The target was a YecA family protein from a Xanthomonadales bacterium.

Target sequence: MIPYKPFAQQLKDNNVIATPAELHGHASGMLVVNHDMEVSHWIKLILEDYCFEGSNQSKLIPVLTALFDFAKDKLTADNYTFNLLLPADDNELSYRLEALSTWCSIFLTGMAYAGLKSDKNMHNDAHEFILDLEKIAKVDTMSGDSQGEEADFVELVEYVKAGTILLYQEFVQS

Starting antibody Fv, numbered sequentially along each chain: VH: EVQLQQSGPELVKPGASVKMSCKASGYTDTSPLMHWVKQKPGQGLEWIGYIRISDGKYKYNEKFKGKATLTSDKSSSTAYMELSSLTSEDSAVYYCARFDDKDYWGQGTLVTVSA VL: DIVMTQSPATLSVTPGDRVSLSCRASQSIFLFLHWYRQKSHESPRLLIKYADTLESGIPSRFSGSGSGSDFTLSINSVEPEDVGVYYCQNRLRKPYTFGSGTKLEIK

Predicted structure:
Amino acid sequence: MIPYKPFAQQLKDNNVIATPAELHGHASGMLVVNHDMEVSHWIKLILEDYCFEGSNQSKLIPVLTALFDFAKDKLTADNYTFNLLLPADDNELSYRLEALSTWCSIFLTGMAYAGLKSDKNMHNDAHEFILDLEKIAKVDTMSGDSQGEEADFVELVEYVKAGTILLYQEFVQS
Amino acid sequence: EVQLQQSGPELVKPGASVKMSCKASGYTDTSPLMHWVKQKPGQGLEWIGYIRISDGKYKYNEKFKGKATLTSDKSSSTAYMELSSLTSEDSAVYYCARFDDKDYWGQGTLVTVSA
Amino acid sequence: DIVMTQSPATLSVTPGDRVSLSCRASQSIFLFLHWYRQKSHESPRLLIKYADTLESGIPSRFSGSGSGSDFTLSINSVEPEDVGVYYCQNRLRKPYTFGSGTKLEIK
Repeated sequence: MIPYKPFAQQLKDNNVIATPAELHGHASGMLVVNHDMEVSHWIKLILEDYCFEGSNQSKLIPVLTALFDFAKDKLTADNYTFNLLLPADDNELSYRLEALSTWCSIFLTGMAYAGLKSDKNMHNDAHEFILDLEKIAKVDTMSGDSQGEEADFVELVEYVKAGTILLYQEFVQS
Repeated sequence: EVQLQQSGPELVKPGASVKMSCKASGYTDTSPLMHWVKQKPGQGLEWIGYIRISDGKYKYNEKFKGKATLTSDKSSSTAYMELSSLTSEDSAVYYCARFDDKDYWGQGTLVTVSA
Repeated sequence: DIVMTQSPATLSVTPGDRVSLSCRASQSIFLFLHWYRQKSHESPRLLIKYADTLESGIPSRFSGSGSGSDFTLSINSVEPEDVGVYYCQNRLRKPYTFGSGTKLEIK
């Protein structure tokens, strides 16, 4: 498991705008659409879109490579060990929900970068999952009591994990 | 409430430089990105780049590298844009903006390049 | 860069008309499309975010629809105050490109 907080600090220190959740979501979205994606291509996109000018590429390349390879290894494993890279459970629920929403948003971005077209044919379950990702990706504050919200968060995370694997399997077959 | 106040209009000669400002108020203590957008008269909107006021880190649209220079002053919560080697193509209104969950726009700075 | 294409370029209408403005993205941007109105001599004002979500303070006669690459802004019953230029914006990835705009005029 990649330690979220230290990794977030390392990214910030090296002029990366994106959070660990955003980078993991982006890589996962690209890999789902194109599992043969070259890590160098992904790194180029991250340096172009999620880094300030003058980022230290020699420091960043090993870190980004490690993240990409981690996402690829877990996504291709047949043992359901793929997990979203999110803040630890000892953080406030609102912070973790925002990270999940952001993960889903950037996952969609990664799929678009990898060449997912709006007219791609896919099974209904995969299509429904993408529509659900769009809903989760919206930045909304929902009013309601906190009772049961933790269980709802866990179910939502499990749904996104399962759906990501579903998309991977869908696109590997095509 | 967030407000973005831009410096006043500029009338400048070709070849000169101009520096404009965008002062942010109503923030608590965040590190937001301040975006800059160009609009030529009667034309559409063009994204220039952004700067993080808290540490001056920036990113440009490739089209504007060498034309625009973004800087900031954390203590005054102010972002600056300098345009160099001005030509008539630089005559435009220049907006600063926040593109968060809610958008905030400055009132615009009119730059007129005239001999 | 993601190219945003708007149509029509100009729309002349009578108050009370229902109008629809089109925006197309050169690739899928899913729901990451915002709509703005710019009145003469004013800054752009956000109307719709995420394709269909009405911004606070915007009249309910405005609505948005679409996902992927094809999007529509609708005004149920145009009022004289709606005159201006309407822009769509890609919010999927930087640069956050804008469409060329649709100018709404009252006859």

All structures and binding effects here were computed and would need experiments to confirm them.

The first variant, heavy Tyr58Thr, replaced a residue that packed against target Glu53 and shared a backbone hydrogen bond with it. Predicted affinity fell, so the starting design remained the reference. No reliable pose emerged, leaving the cause unclear.

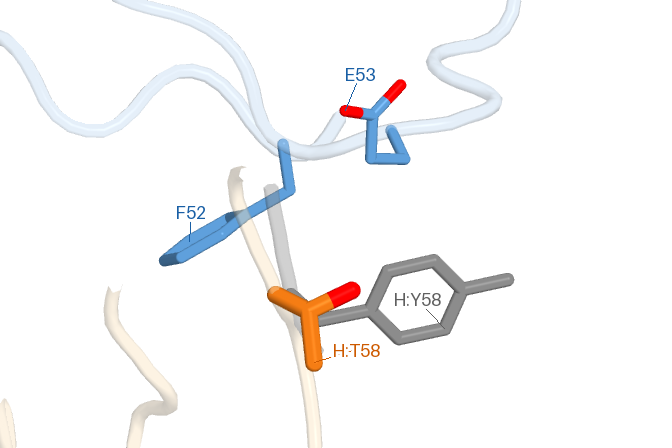
Heavy Tyr58Thr is shown near target Phe52 and Glu53, with the old side chain gray, the new one orange and target residues blue. Each close-up shows one of several predicted models, with close polar atoms joined by dashes; the text goes by what most predictions agree on, which may be fewer bonds.

Heavy Lys57Leu and Lys59His came together. Lys57 had touched target Asn15 and Phe52, hydrogen bonding to the former, while Lys59 bonded to the target's Glu48 backbone and packed against Glu53. The modelled complex was looser than the reference. Its pose was uncertain, and neither mutation could be singled out.

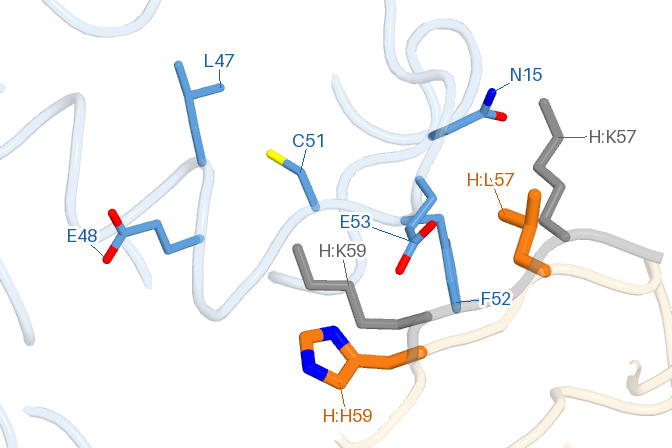
Heavy Lys57Leu and Lys59His are shown near target Asn15, Glu48, Phe52 and Glu53.

Light Tyr50Asp and Leu92Phe changed a tyrosine that grazed target Lys138 and Val139 and a leucine resting on target Thr109. The pair hurt predicted binding. There was no dependable structure to show why.

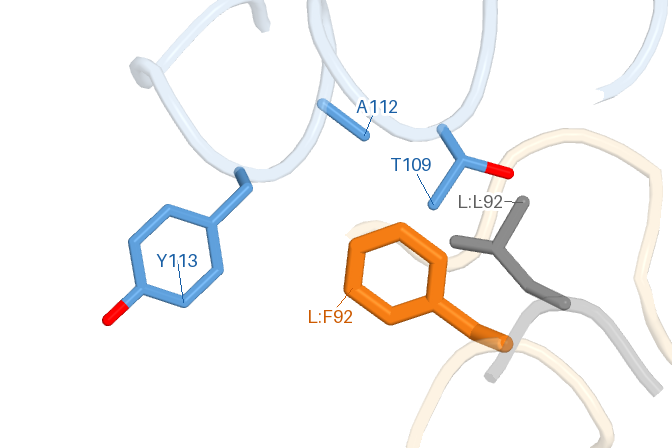
Light Leu92Phe is shown near target Thr109, Ala112 and Tyr113.

Light Arg93Tyr replaced an arginine lying against target Tyr113. Its computed effect on binding was positive, and this variant became the reference. The tyrosine packed against target Ala112 and Tyr113 and hydrogen bonded to the Ala112 backbone. Light Leu92 and Lys94 also gained contacts, suggesting that the whole loop sat more snugly.

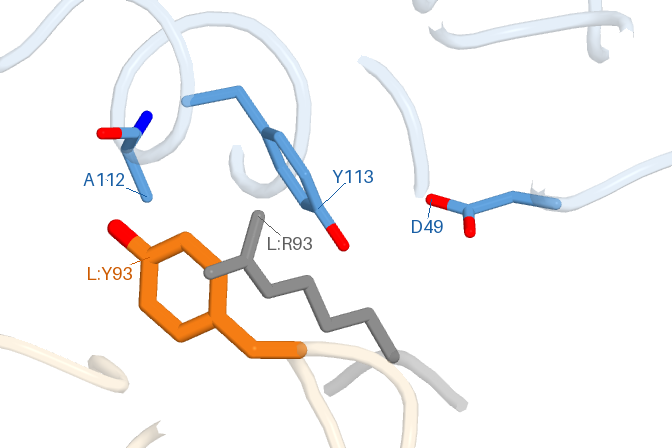
Light Arg93Tyr is shown near target Asp49, Ala112 and Tyr113.

Heavy Lys57Leu was next paired with light Lys94Pro. Lys57 had packed against target Asn15 and Phe52, and Lys94 had touched target Asp49 and hydrogen bonded with it and Tyr113. Predicted affinity dropped sharply. Without a trustworthy pose, the loss could not be divided between the mutations.

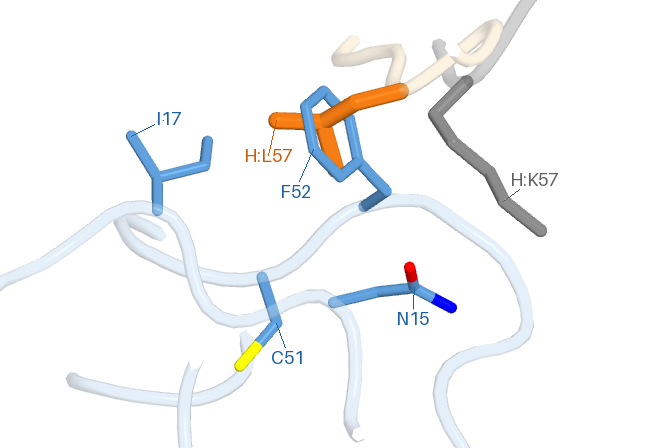
Heavy Lys57Leu, overlaid on the reference pose, is shown near target Asn15, Ile17 and Phe52.

Heavy Lys57Arg alone kept the positive charge beside target Asn15 and Phe52. The complex was predicted to be far looser than the reference. The pose was again unresolved, but charge alone evidently did not suffice, and the bulkier guanidinium group may have fitted poorly.

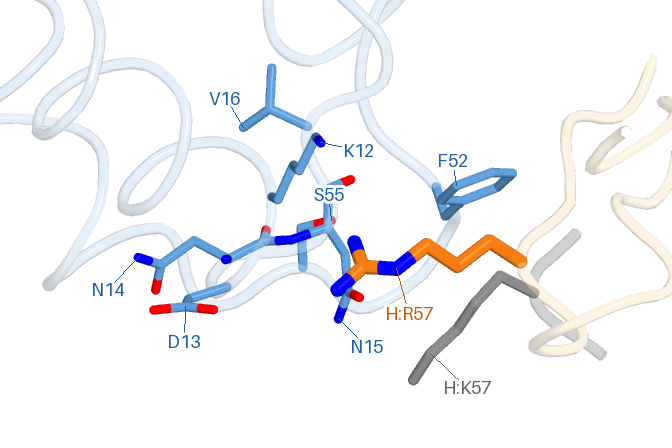
Heavy Lys57Arg, overlaid on the reference pose, is shown near target Lys12, Asn15 and Phe52.

Heavy Ser31Asp and Asp101Lys altered two residues with no steady target contact. Together they helped predicted binding and were carried forward. Asp31 brushed target Lys12, and Lys101 in CDR-H3 reached target Glu98. Each now faced an opposite charge, a plausible benefit, although their shares were not separated.

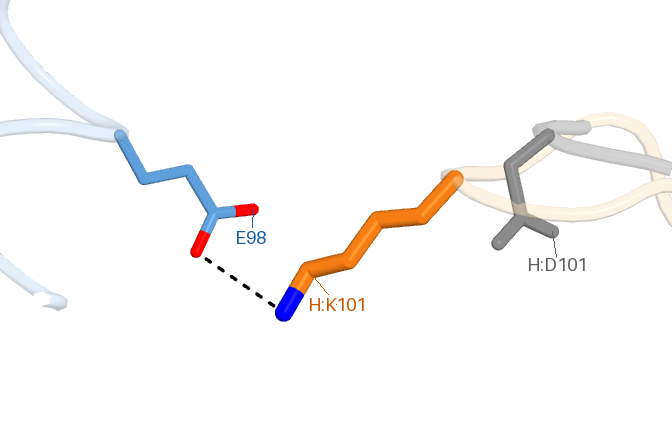
Heavy Asp101Lys is shown near target Glu98.

Heavy Tyr50Phe removed the hydroxyl from a ring lying on target Ile17 and Phe52, while light Tyr93Arg reverted the residue contacting target Ala112 and Tyr113. The predicted effect was positive, making this the reference. Phe50 kept both contacts, Arg93 packed only against Tyr113, and heavy Lys59 gained a bond to the target's Cys51 backbone. Phenylalanine may have suited its nonpolar neighbours better, but neither mutation was tested alone on this background.

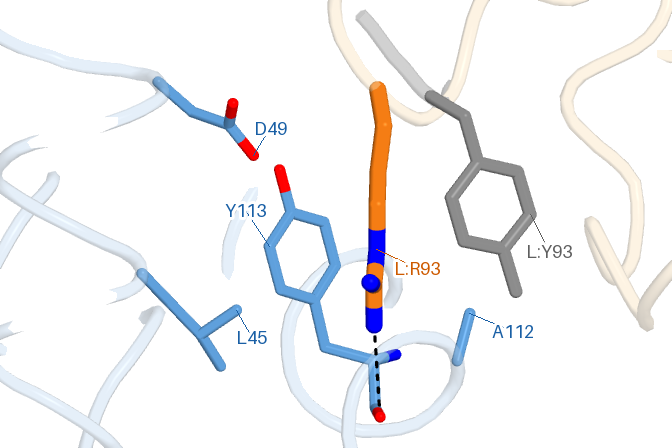
Light Tyr93Arg is shown near target Asp49, Ala112 and Tyr113.

Heavy Tyr58Thr was then retried, again at the contact with target Glu53. Predicted affinity was about unchanged, and the reference stood. Threonine lost the packing but kept the backbone hydrogen bond, while heavy Asp31 gained a salt bridge to target Lys12. Given the earlier loss, the ring's value seemed to depend on the surrounding sequence.

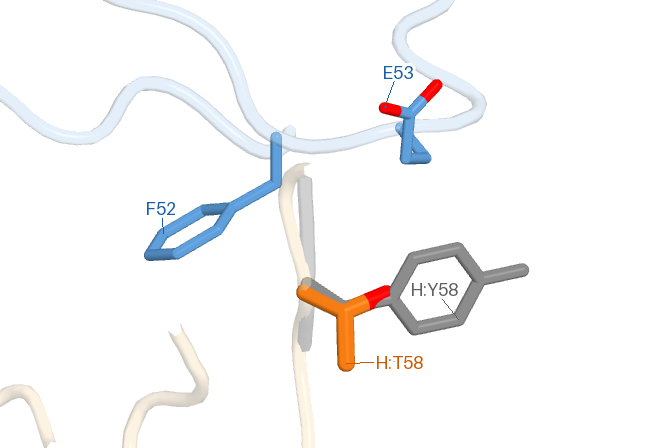
Heavy Tyr58Thr is shown near target Phe52 and Glu53.

Light Lys94Pro, now alone, removed a hydrogen bond to the backbone of target Asp49. The modelled complex was tighter, and the mutation was kept. Pro94 packed against Asp49, as did light Arg93 and heavy Lys59. Proline may have stiffened CDR-L3 in a useful shape. The result also cast suspicion on heavy Lys57Leu in their earlier pairing, though the background differed.

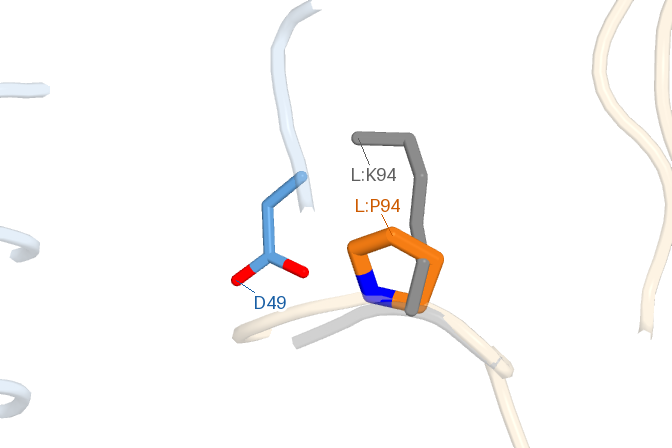
Light Lys94Pro is shown near target Asp49.

Light Tyr50Arg and Leu92Ile changed the residue against target Lys138 and the one spanning target Thr109, Ala112 and Tyr113. They hurt predicted binding badly. Arg50 bonded to the Lys138 backbone and formed a salt bridge with target Asp140, but Ile92 retained only Thr109, and light Arg93 lost a salt bridge to target Glu48. Isoleucine's earlier branching may have spoiled the fit, although the arginine could also have contributed.

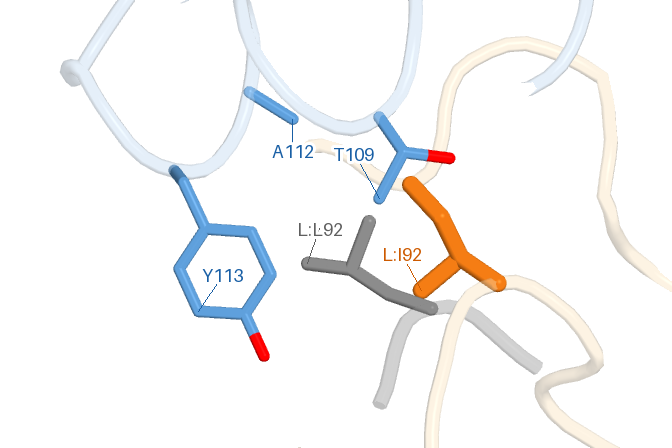
Light Leu92Ile is shown near target Thr109, Ala112 and Tyr113.

Light Leu92Ser tested the contact with target Thr109, Ala112 and Tyr113 in isolation. Its computed effect on binding was negative. Serine only skimmed Thr109, and light Arg93 lost its contacts with target Glu48 and Asp49. Leucine's nonpolar bulk probably both covered this helical patch and positioned its neighbour.

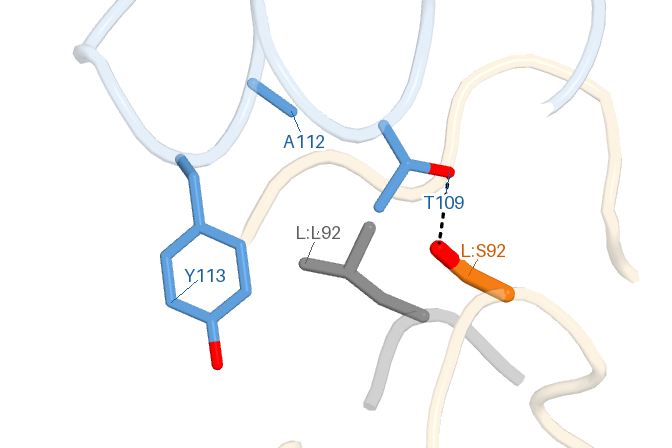
Light Leu92Ser is shown near target Thr109, Ala112 and Tyr113.

Heavy Lys101Tyr replaced a lysine that by now formed a salt bridge with target Glu98 and hydrogen bonds to target Ser101 and the Val139 backbone. Predicted affinity was lower. Tyrosine merely packed against Val139, suggesting that this acidic, polar site preferred a flexible positive group.

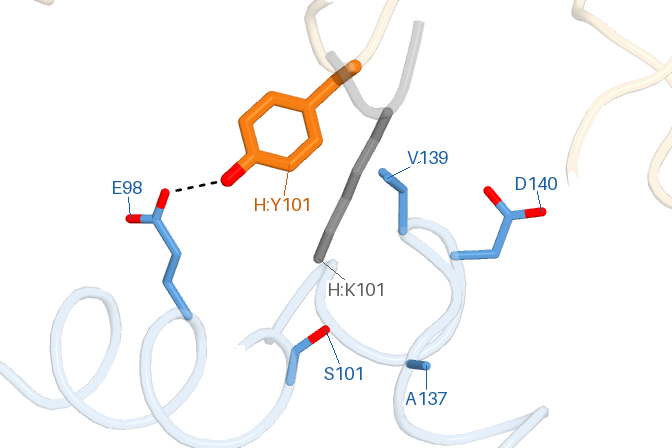
Heavy Lys101Tyr is shown near target Glu98, Ser101, Val139 and Asp140.

Light Tyr50Ser removed the ring resting on target Lys138. The complex was predicted to be about as tight as the reference, which was retained. Serine made only a glancing contact with Lys138, so the ring's packing apparently contributed little.

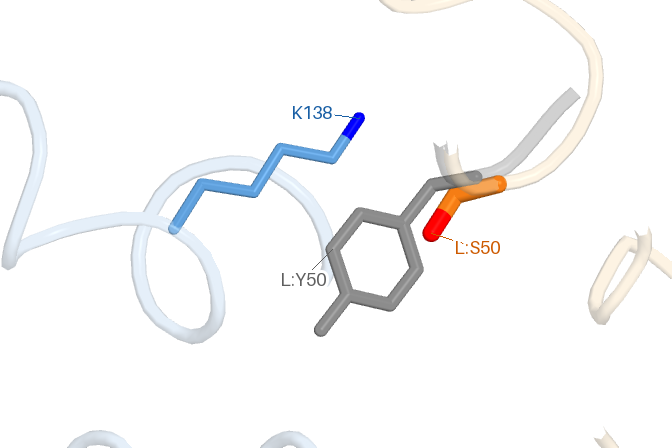
Light Tyr50Ser is shown near target Lys138.

Light Ser28Met replaced a CDR-L1 serine hydrogen bonded to the backbone of target Leu116. It helped predicted binding and gave a new reference. Methionine packed against target Leu116 and Ser118, and light Phe30 gained contacts with target Met111 and Ile130. The broader nonpolar coverage probably outweighed several lost contacts, including the salt bridge from heavy Lys101 to target Glu98.

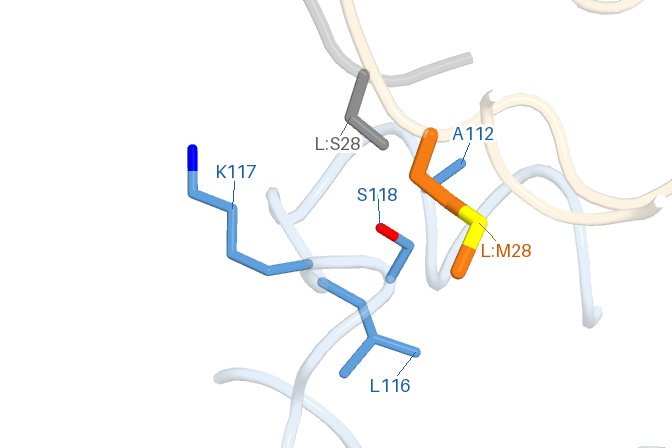
Light Ser28Met is shown near target Ala112, Leu116 and Ser118.

Heavy Lys57Thr shortened the side chain that hydrogen bonded to target Asn15 and packed against it and Phe52. The predicted effect was strongly negative. Threonine touched target Ile17 instead, and heavy Leu33, Phe50 and Arg52 all lost target Phe52. The lysine seemed to help hold that whole cluster in place.

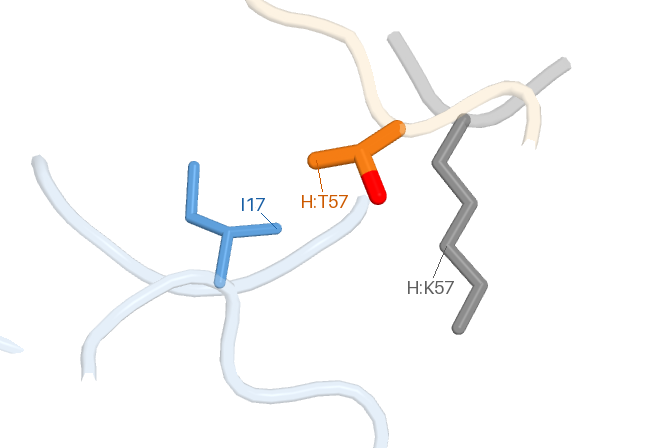
Heavy Lys57Thr is shown near target Ile17, with the reference overlaid on the variant's pose.

Heavy Lys57Asp reversed the charge at the same contact with target Asn15 and Phe52. Predicted affinity was much lower. Aspartate kept Phe52 but lost Asn15, and contacts with target Glu53, Asp49 and Ala112 disappeared elsewhere. Taken together, the substitutions suggested that the site needed lysine's combination of reach, slim shape and terminal amine.

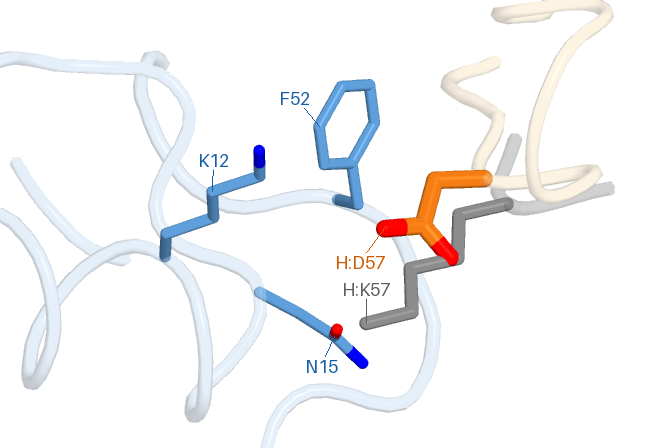
Heavy Lys57Asp is shown near target Lys12, Asn15 and Phe52.

The best design carried heavy Ser31Asp, Tyr50Phe and Asp101Lys with light Ser28Met and Lys94Pro. It was predicted to bind far better than the start, with a confidently modelled interface.

Final sequence: VH: EVQLQQSGPELVKPGASVKMSCKASGYTDTDPLMHWVKQKPGQGLEWIGFIRISDGKYKYNEKFKGKATLTSDKSSSTAYMELSSLTSEDSAVYYCARFDKKDYWGQGTLVTVSA VL: DIVMTQSPATLSVTPGDRVSLSCRASQMIFLFLHWYRQKSHESPRLLIKYADTLESGIPSRFSGSGSGSDFTLSINSVEPEDVGVYYCQNRLRPPYTFGSGTKLEIK

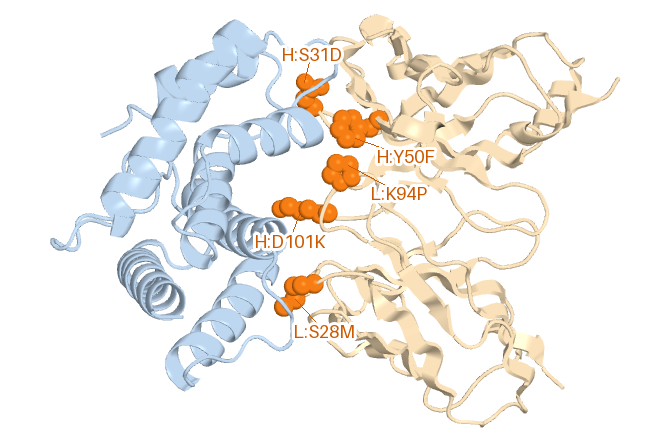
The final complex is shown with the target pale blue, the binder pale orange and side chains differing from the start as orange spheres.

On the heavy chain, the predictions favored enclosing target Phe52 with Leu33, Phe50, Arg52 and, above all, Lys57, which also bonded to target Asn15. Heavy Tyr58, Lys59, Tyr60 and Lys65 held the target's stretch from Glu48 to Glu53 through backbone bonds and a salt bridge. Heavy position 101 favored lysine, which finally paired with target Asp140.

On the light chain, the predictions favored nonpolar side chains at Met28, Phe30, Phe32 and Leu92, covering the target from Ser105 to Ser118. Light Arg93 and Pro94 met target Asp49, and light Asp52 paired with target Lys138. Light position 50 tolerated serine, although both pairs that put a charge there fared worse. The changes to avoid were replacing heavy Lys57, even with arginine, shrinking light Leu92, and trading the charge of heavy Lys101 for an aromatic ring.